# Designing a minibinder for a stress-response A/B barrel protein

The target is the stress-response A/B barrel domain-containing protein from a Gammaproteobacteria bacterium.

Target sequence: MHNSINLYLRNIMKTLNKYIAILIIIGFVTPSGYAEEFVNEKPVYHVVLIWLKTYRNEMRVNKIINASKELKNIPGVLEVSTGKVLRSSRVIVDDTFDVSIIIKFASKEYLKDYLVHPIHIKIANEVIKPLANKITVYDTIIQE

Starting binder sequence: MLEELLKMSVQELFRFARELIKREYDKGNALALEYNKRVYKVLDNNVDLEEIREKLAKIIAEALEDIKSGKKSKKGKGKKLKEEPI

This is the structural model for those sequences.
Amino acid sequence: MHNSINLYLRNIMKTLNKYIAILIIIGFVTPSGYAEEFVNEKPVYHVVLIWLKTYRNEMRVNKIINASKELKNIPGVLEVSTGKVLRSSRVIVDDTFDVSIIIKFASKEYLKDYLVHPIHIKIANEVIKPLANKITVYDTIIQE
Amino acid sequence: MLEELLKMSVQELFRFARELIKREYDKGNALALEYNKRVYKVLDNNVDLEEIREKLAKIIAEALEDIKSGKKSKKGKGKKLKEEPI
Repeated sequence: MHNSINLYLRNIMKTLNKYIAILIIIGFVTPSGYAEEFVNEKPVYHVVLIWLKTYRNEMRVNKIINASKELKNIPGVLEVSTGKVLRSSRVIVDDTFDVSIIIKFASKEYLKDYLVHPIHIKIANEVIKPLANKITVYDTIIQE
Repeated sequence: MLEELLKMSVQELFRFARELIKREYDKGNALALEYNKRVYKVLDNNVDLEEIREKLAKIIAEALEDIKSGKKSKKGKGKKLKEEPI
């Protein structure tokens, strides 16, 4: 083999390596890849219970509920469900909180992104925390 | 004890009462149901926050005294407590 043939083959290999890197990037955006990734991720419920500083203050409950509507705009949020406590004299029911916020996320990774998202941080710091005496959070991975 | 409870807000007393009642219920103390009925009677029958505060504090003080003394369980009610559905 001549040196010119060996140089030719080496240049082809450099070009092929460059295109292999490009094909890998393209493969990450294929519909099959996205579908498999979504199927393998489990949704998360993020359950927030809020005890207000004030007793039976409907205006403050509604302020939290209304502000929480913006949380649906955060990527990976599938649903935001807010509620007022349902009073119950049943002993096993904890009815001492005032407001619930239940958020369904597409995955635990989306929950992680949510926690640092500017919309969430603003609502948490400017609306919820100033009104809250206590906040408890439960995160669960949805099972079939 | 009552003096310290009277320093608490209504929502603090309500939470404390319900947590105490749940703990006693889990132990099988039938008096948990009696305290719980009294708590909800106070909340349902009163609109004045100071009146609610004072009445909740008194219920809690009585419950804590009864627990300290180790009395007040009626045997029939203890069995009924374990049947609360989820």

All structures and binding outcomes here are computed predictions, not measurements.

## Helices facing target Y55 and the R87–T96 loop

What happens when the binder receives R15F, K22Y and L43D?

Result: The candidate scores far below the starting design. Originally, binder R15 rests on target T96, K22 lies against target V91 and I92, and the L43 backbone hydrogen-bonds to target R56. The candidate has no reliable bound structure, so no single replacement can be blamed.

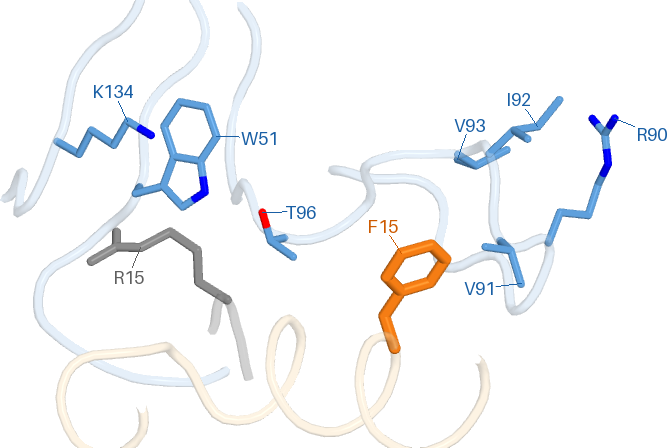
R15F overlaid on the earlier pose near target W51, T96 and K134, with the old side chain gray, the new one orange and target residues blue. These views use one predicted model apiece and draw its polar contacts as dashes; the description keeps to bonds found in a majority of the models.

What if K22Y comes with Q11E and L43M instead?

Result: Predicted affinity is much lower. Binder Q11, on helix 2, only grazes target L52, T54 and Y55. Glutamate adds a charge there, but the modelled complex is too uncertain to show whether that matters.

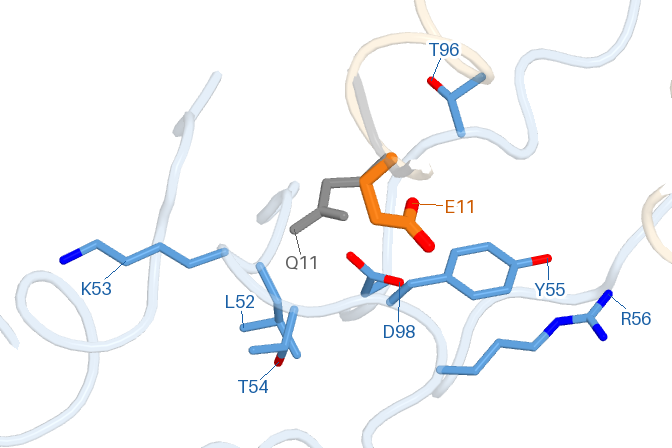
Q11E overlaid on the earlier pose near target L52, T54 and Y55.

How do R15T, R18Q and L43Y fare together?

Result: They score far below the start. Binder R18 forms a salt bridge with target D95 and hydrogen-bonds to the backbone of S88, R90 and V93. Glutamine lacks arginine's charge and reach, a possible cost, though no dependable pose confirms it.

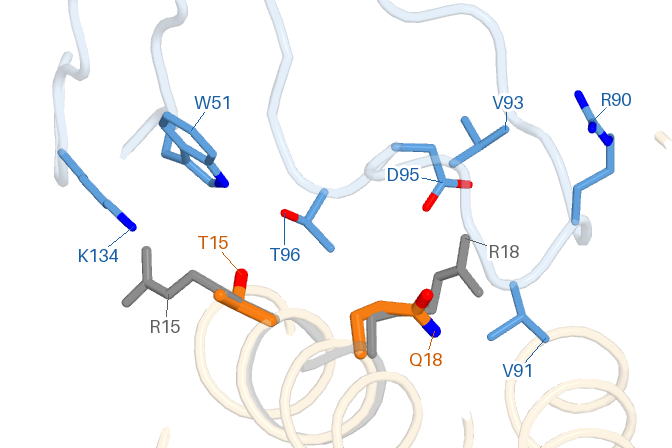
R18Q and R15T overlaid on the earlier pose near target R90, V93, D95 and T96.

What do Q11E, L49I and P85D do?

Result: Predicted affinity is again far lower, and the start remains the current lead. There, binder L49 on helix 4 touches target Y55, while the backbone of P85 in the tail hydrogen-bonds to target R90. The candidate cannot be placed reliably, leaving the cause open.

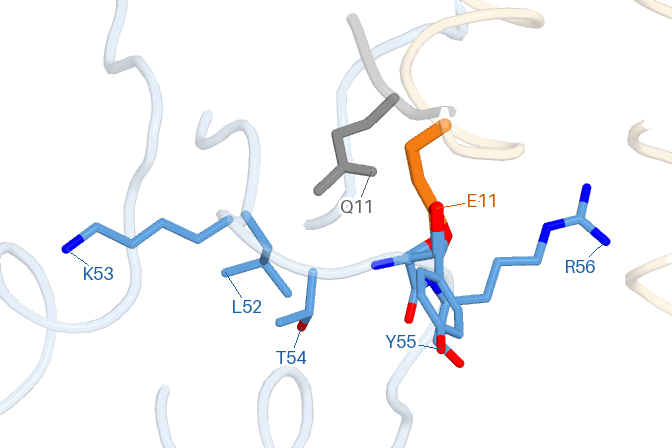
Q11E beside target L52, T54 and Y55.

What about F14H alone, on helix 2?

Result: This candidate scores far above the start and becomes the current lead. Histidine keeps phenylalanine's contact with target D95 and T96 and adds hydrogen bonds to Y55 and D95, suggesting that this polar patch suits a polar ring. Binder Q11 also settles against target Y55 and hydrogen-bonds to N133 and the L52 backbone. The gain comes despite binder R18 losing its bonds to the backbone of target S88, R90 and V93.

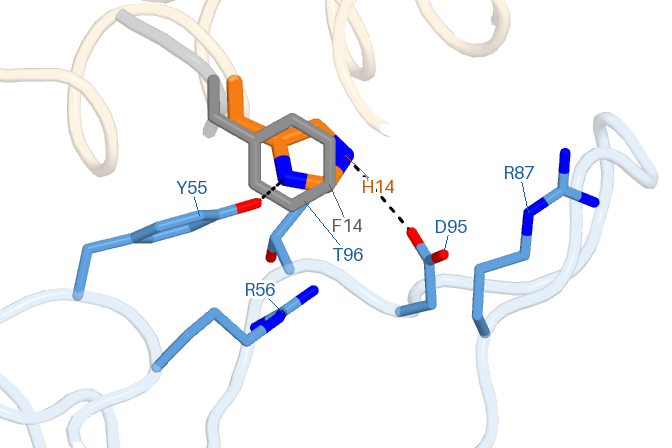
F14H among target Y55, D95 and T96.

## Helix 3 and the patch around target W51

Does L31I, on helix 3, make a difference?

Result: Predicted affinity is essentially unchanged, and the replacement is not kept. Neither side chain holds a lasting contact with the target, although binder N36 now touches target V91.

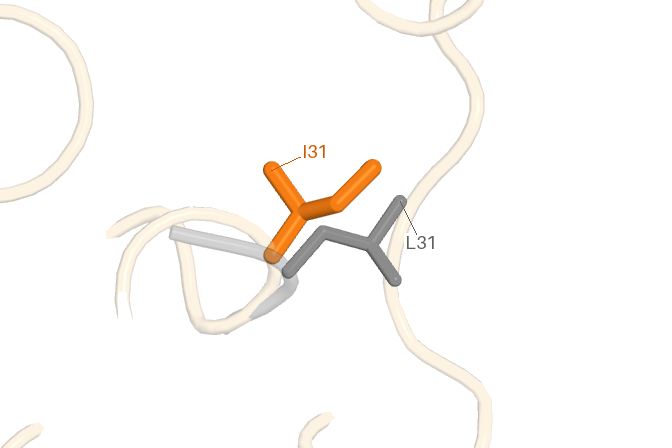
L31I, with no target residue near enough to draw.

What follows from R15W, Y40E and L43Y?

Result: The combination scores far below the current lead, with no trustworthy pose. In the lead, binder Y40 lies along target R87, S88 and S89, hydrogen-bonding to D95 and the S88 backbone. Glutamate would remove the ring and might repel D95, but its effect cannot be separated from the others.

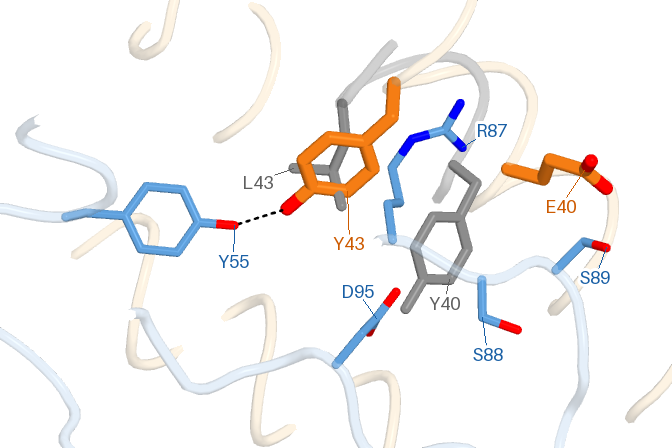
Y40E and L43Y near target Y55, S88 and D95.

How does the interface respond to Q11W?

Result: Predicted affinity is much lower. Tryptophan touches target W51, Y55, N133 and K134, but forfeits glutamine's hydrogen bonds to N133 and the L52 backbone. Binder R15 also stops packing against target K134. Added bulk seems a poor exchange for polar bonds here.

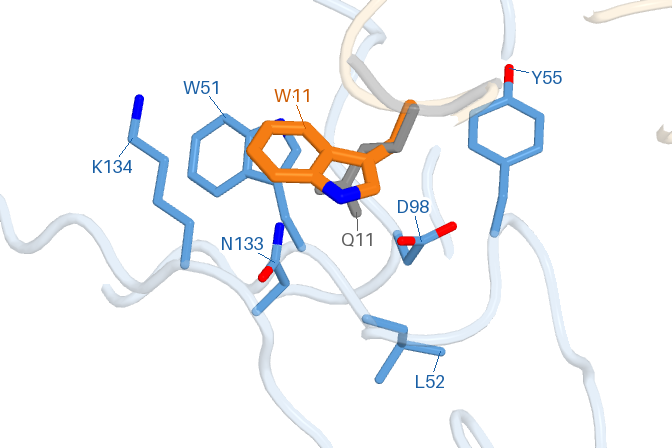
Q11W among target W51, L52, Y55 and N133.

## Helix 4 and the contacts along target R87–I92

What does E50D, on helix 4, change?

Result: It scores about level with the current lead, which stays. Neither acid engages the target steadily, so the shorter side chain probably has little to disturb.

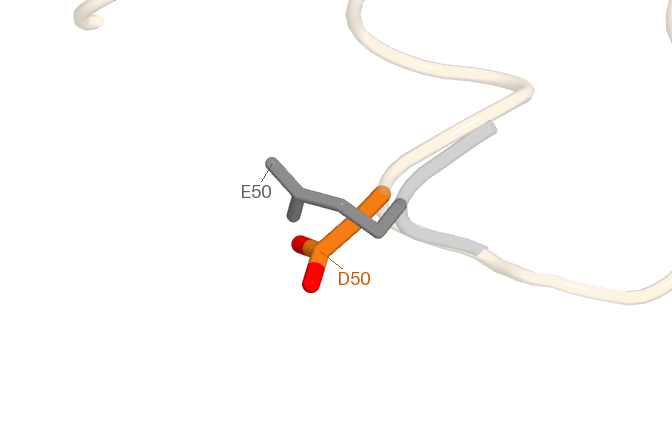
E50D, with no target residue in drawing range.

How does D44P, on helix 3, fare?

Result: This replacement scores far below the current lead. Binder D44 forms a salt bridge with target R87, which proline merely brushes. Nearby contacts rearrange, with binder Y40 losing its bond to the target S88 backbone and binder R18 its salt bridge to target D94. Both the lost charge and proline's tendency to distort helices may contribute.

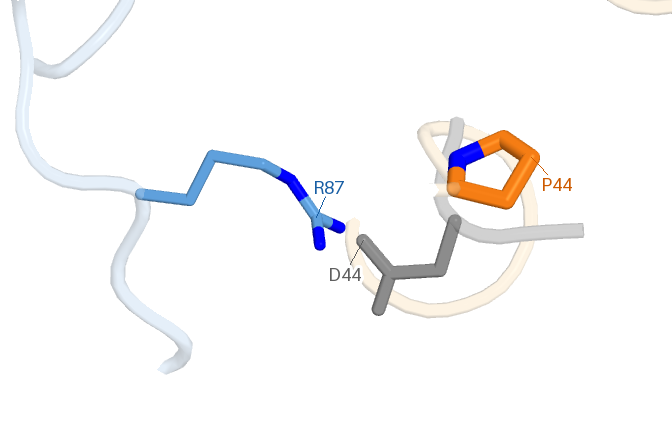
D44P beside target R87.

What comes of combining K22Q, N36D and Y40F?

Result: Predicted affinity is far lower. Without the hydroxyl, binder F40 still lies along the target loop but no longer hydrogen-bonds to S88 or D95. Binder Q22 keeps target I92 but loses V91, and binder residue 36 shifts its hydrogen bond from the backbone of target S89 to that of V91. The missing hydroxyl is a plausible cause, though it is not tested alone.

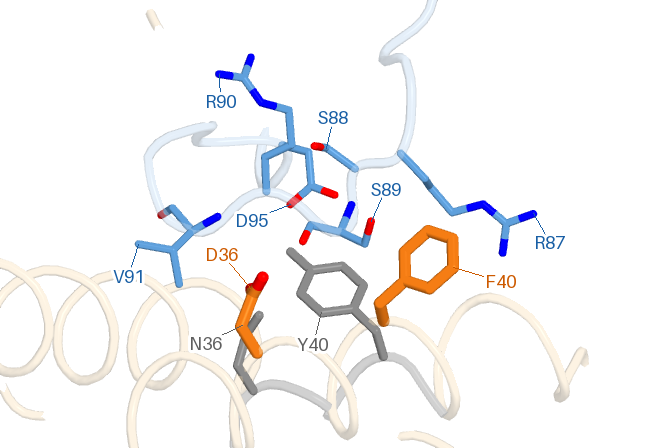
Y40F and N36D near target S88, S89, V91 and D95.

## Helix 2, the tail and the surrounding surface

What happens with Q11T on helix 2, plus E83P and I86V in the tail?

Result: Predicted affinity is higher, and all three join F14H in the current lead. Threonine preserves the hydrogen bond to the target L52 backbone and sits against W51 and N133, while binder E12 takes over hydrogen bonding to N133. Binder H14 gains packing against target Y55 but loses its bond to D95. In the tail, position 83 still has no stable target contact, and position 86 still skims target R90 and I92. The contacts point toward Q11T, but the gain belongs to the set.

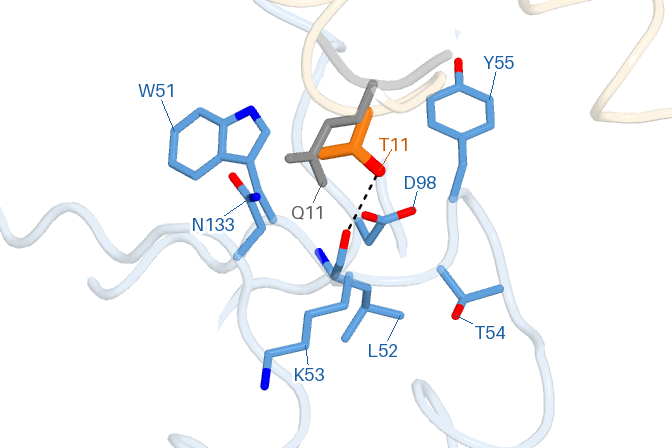
Q11T beside target W51, L52 and N133.

Does K68A, on helix 4, matter?

Result: The candidate roughly ties with the current lead and is not carried forward. Neither lysine nor alanine makes a persistent target contact, which probably explains the tie.

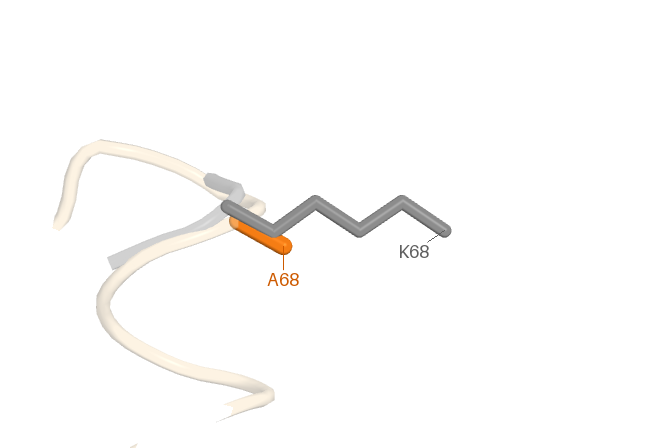
K68A, with no target residue close enough to show.

Where do R15V, N36G and E84D leave the design?

Result: It scores far below the current lead. Binder R15 reaches target W51, T96 and K134, whereas valine reaches only T96. Glycine loses the bond to the target S89 backbone, and binder T11 lets go of target W51, L52 and N133. Binder D84 retains the salt bridge to target R90 and adds bonds to the V91 and I92 backbone, apparently too little to compensate.

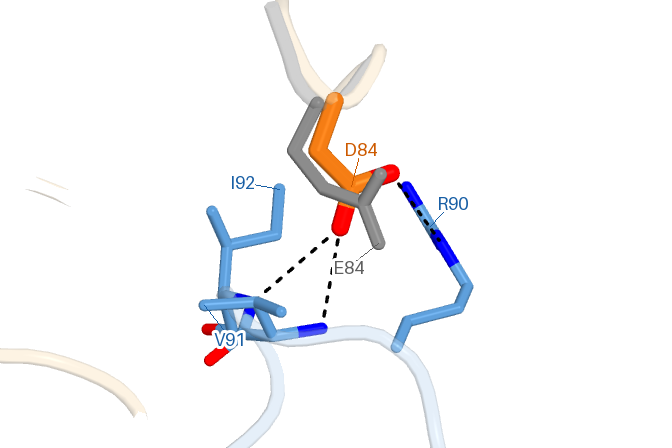
E84D beside target R90, V91 and I92.

And what of R15K, L43Y and E84H?

Result: Predicted affinity is much lower. Lysine conserves the charge at binder position 15, but histidine removes the acid paired with target R90, and tyrosine enlarges a side chain that rests on target Y55. Without a credible pose, these remain possible explanations only.

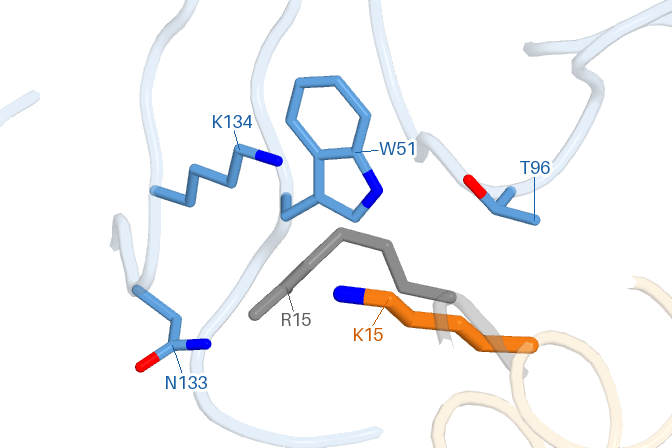
R15K near target W51, T96 and K134.

What is the effect of T11S, H14F and V47E?

Result: The candidate scores below the current lead. Serine makes only glancing contacts and lacks threonine's bond to the target L52 backbone. Phenylalanine still touches target Y55, D95 and T96 but cannot keep the hydrogen bond to Y55, and binder E12 loses its bond to target N133. Binder loop position 47 has no regular target contact either way. The drop agrees with the earlier gain from F14H, although T11S may share responsibility.

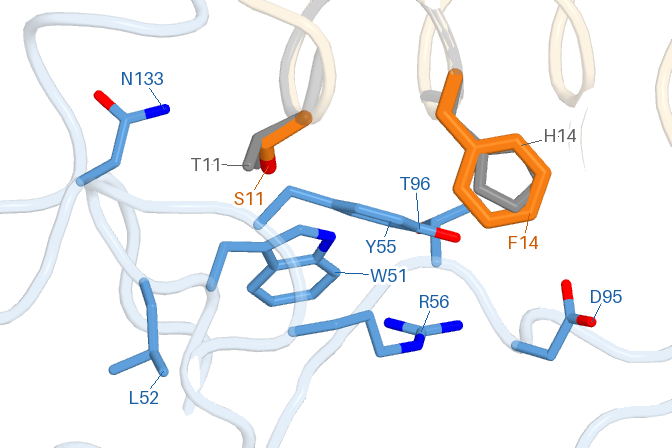
H14F and T11S near target L52, Y55, D95 and N133, with the old binder overlaid on the new pose.

## The whole interface

The best design carries Q11T, F14H, E83P and I86V. It scores far above the start, and its interface is predicted with confidence.

Final binder sequence: MLEELLKMSVTELHRFARELIKREYDKGNALALEYNKRVYKVLDNNVDLEEIREKLAKIIAEALEDIKSGKKSKKGKGKKLKPEPV

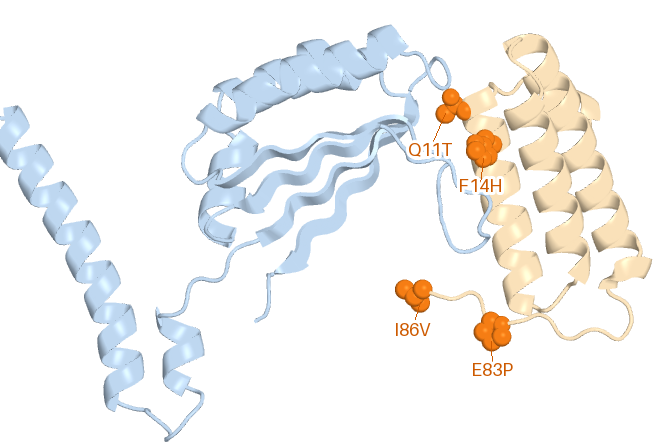
The final complex, with the target pale blue, the binder pale orange and side chains that differ from the start as orange spheres.

The predictions favor a hydrogen-bonding ring at binder position 14, beside target Y55 and D95. Histidine there is the only gain traced to a single replacement. At position 11, they favor a modest polar side chain that reaches the target L52 backbone, such as threonine or glutamine.

Along the target's R87–T96 loop, the favored binder keeps the acids D44 and E84 opposite target R87 and R90, and uses R18, N36 and Y40 to hydrogen-bond to the loop's backbone. Binder K22 and Y25 cover the hydrophobic patch at target V91 and I92. Elsewhere, aliphatic binder residues V10, L43 and L49 surround target Y55, and the long binder R15 spans target W51, T96 and K134.

The clearest things to avoid are tryptophan at binder position 11 and proline at 44. Replacements at 15, 18, 22, 36, 40, 43 and 84 also accompany much lower predicted affinity, but only in combinations, so their individual importance is uncertain. The replacements tried away from the interface, at 31, 50 and 68, make little predicted difference.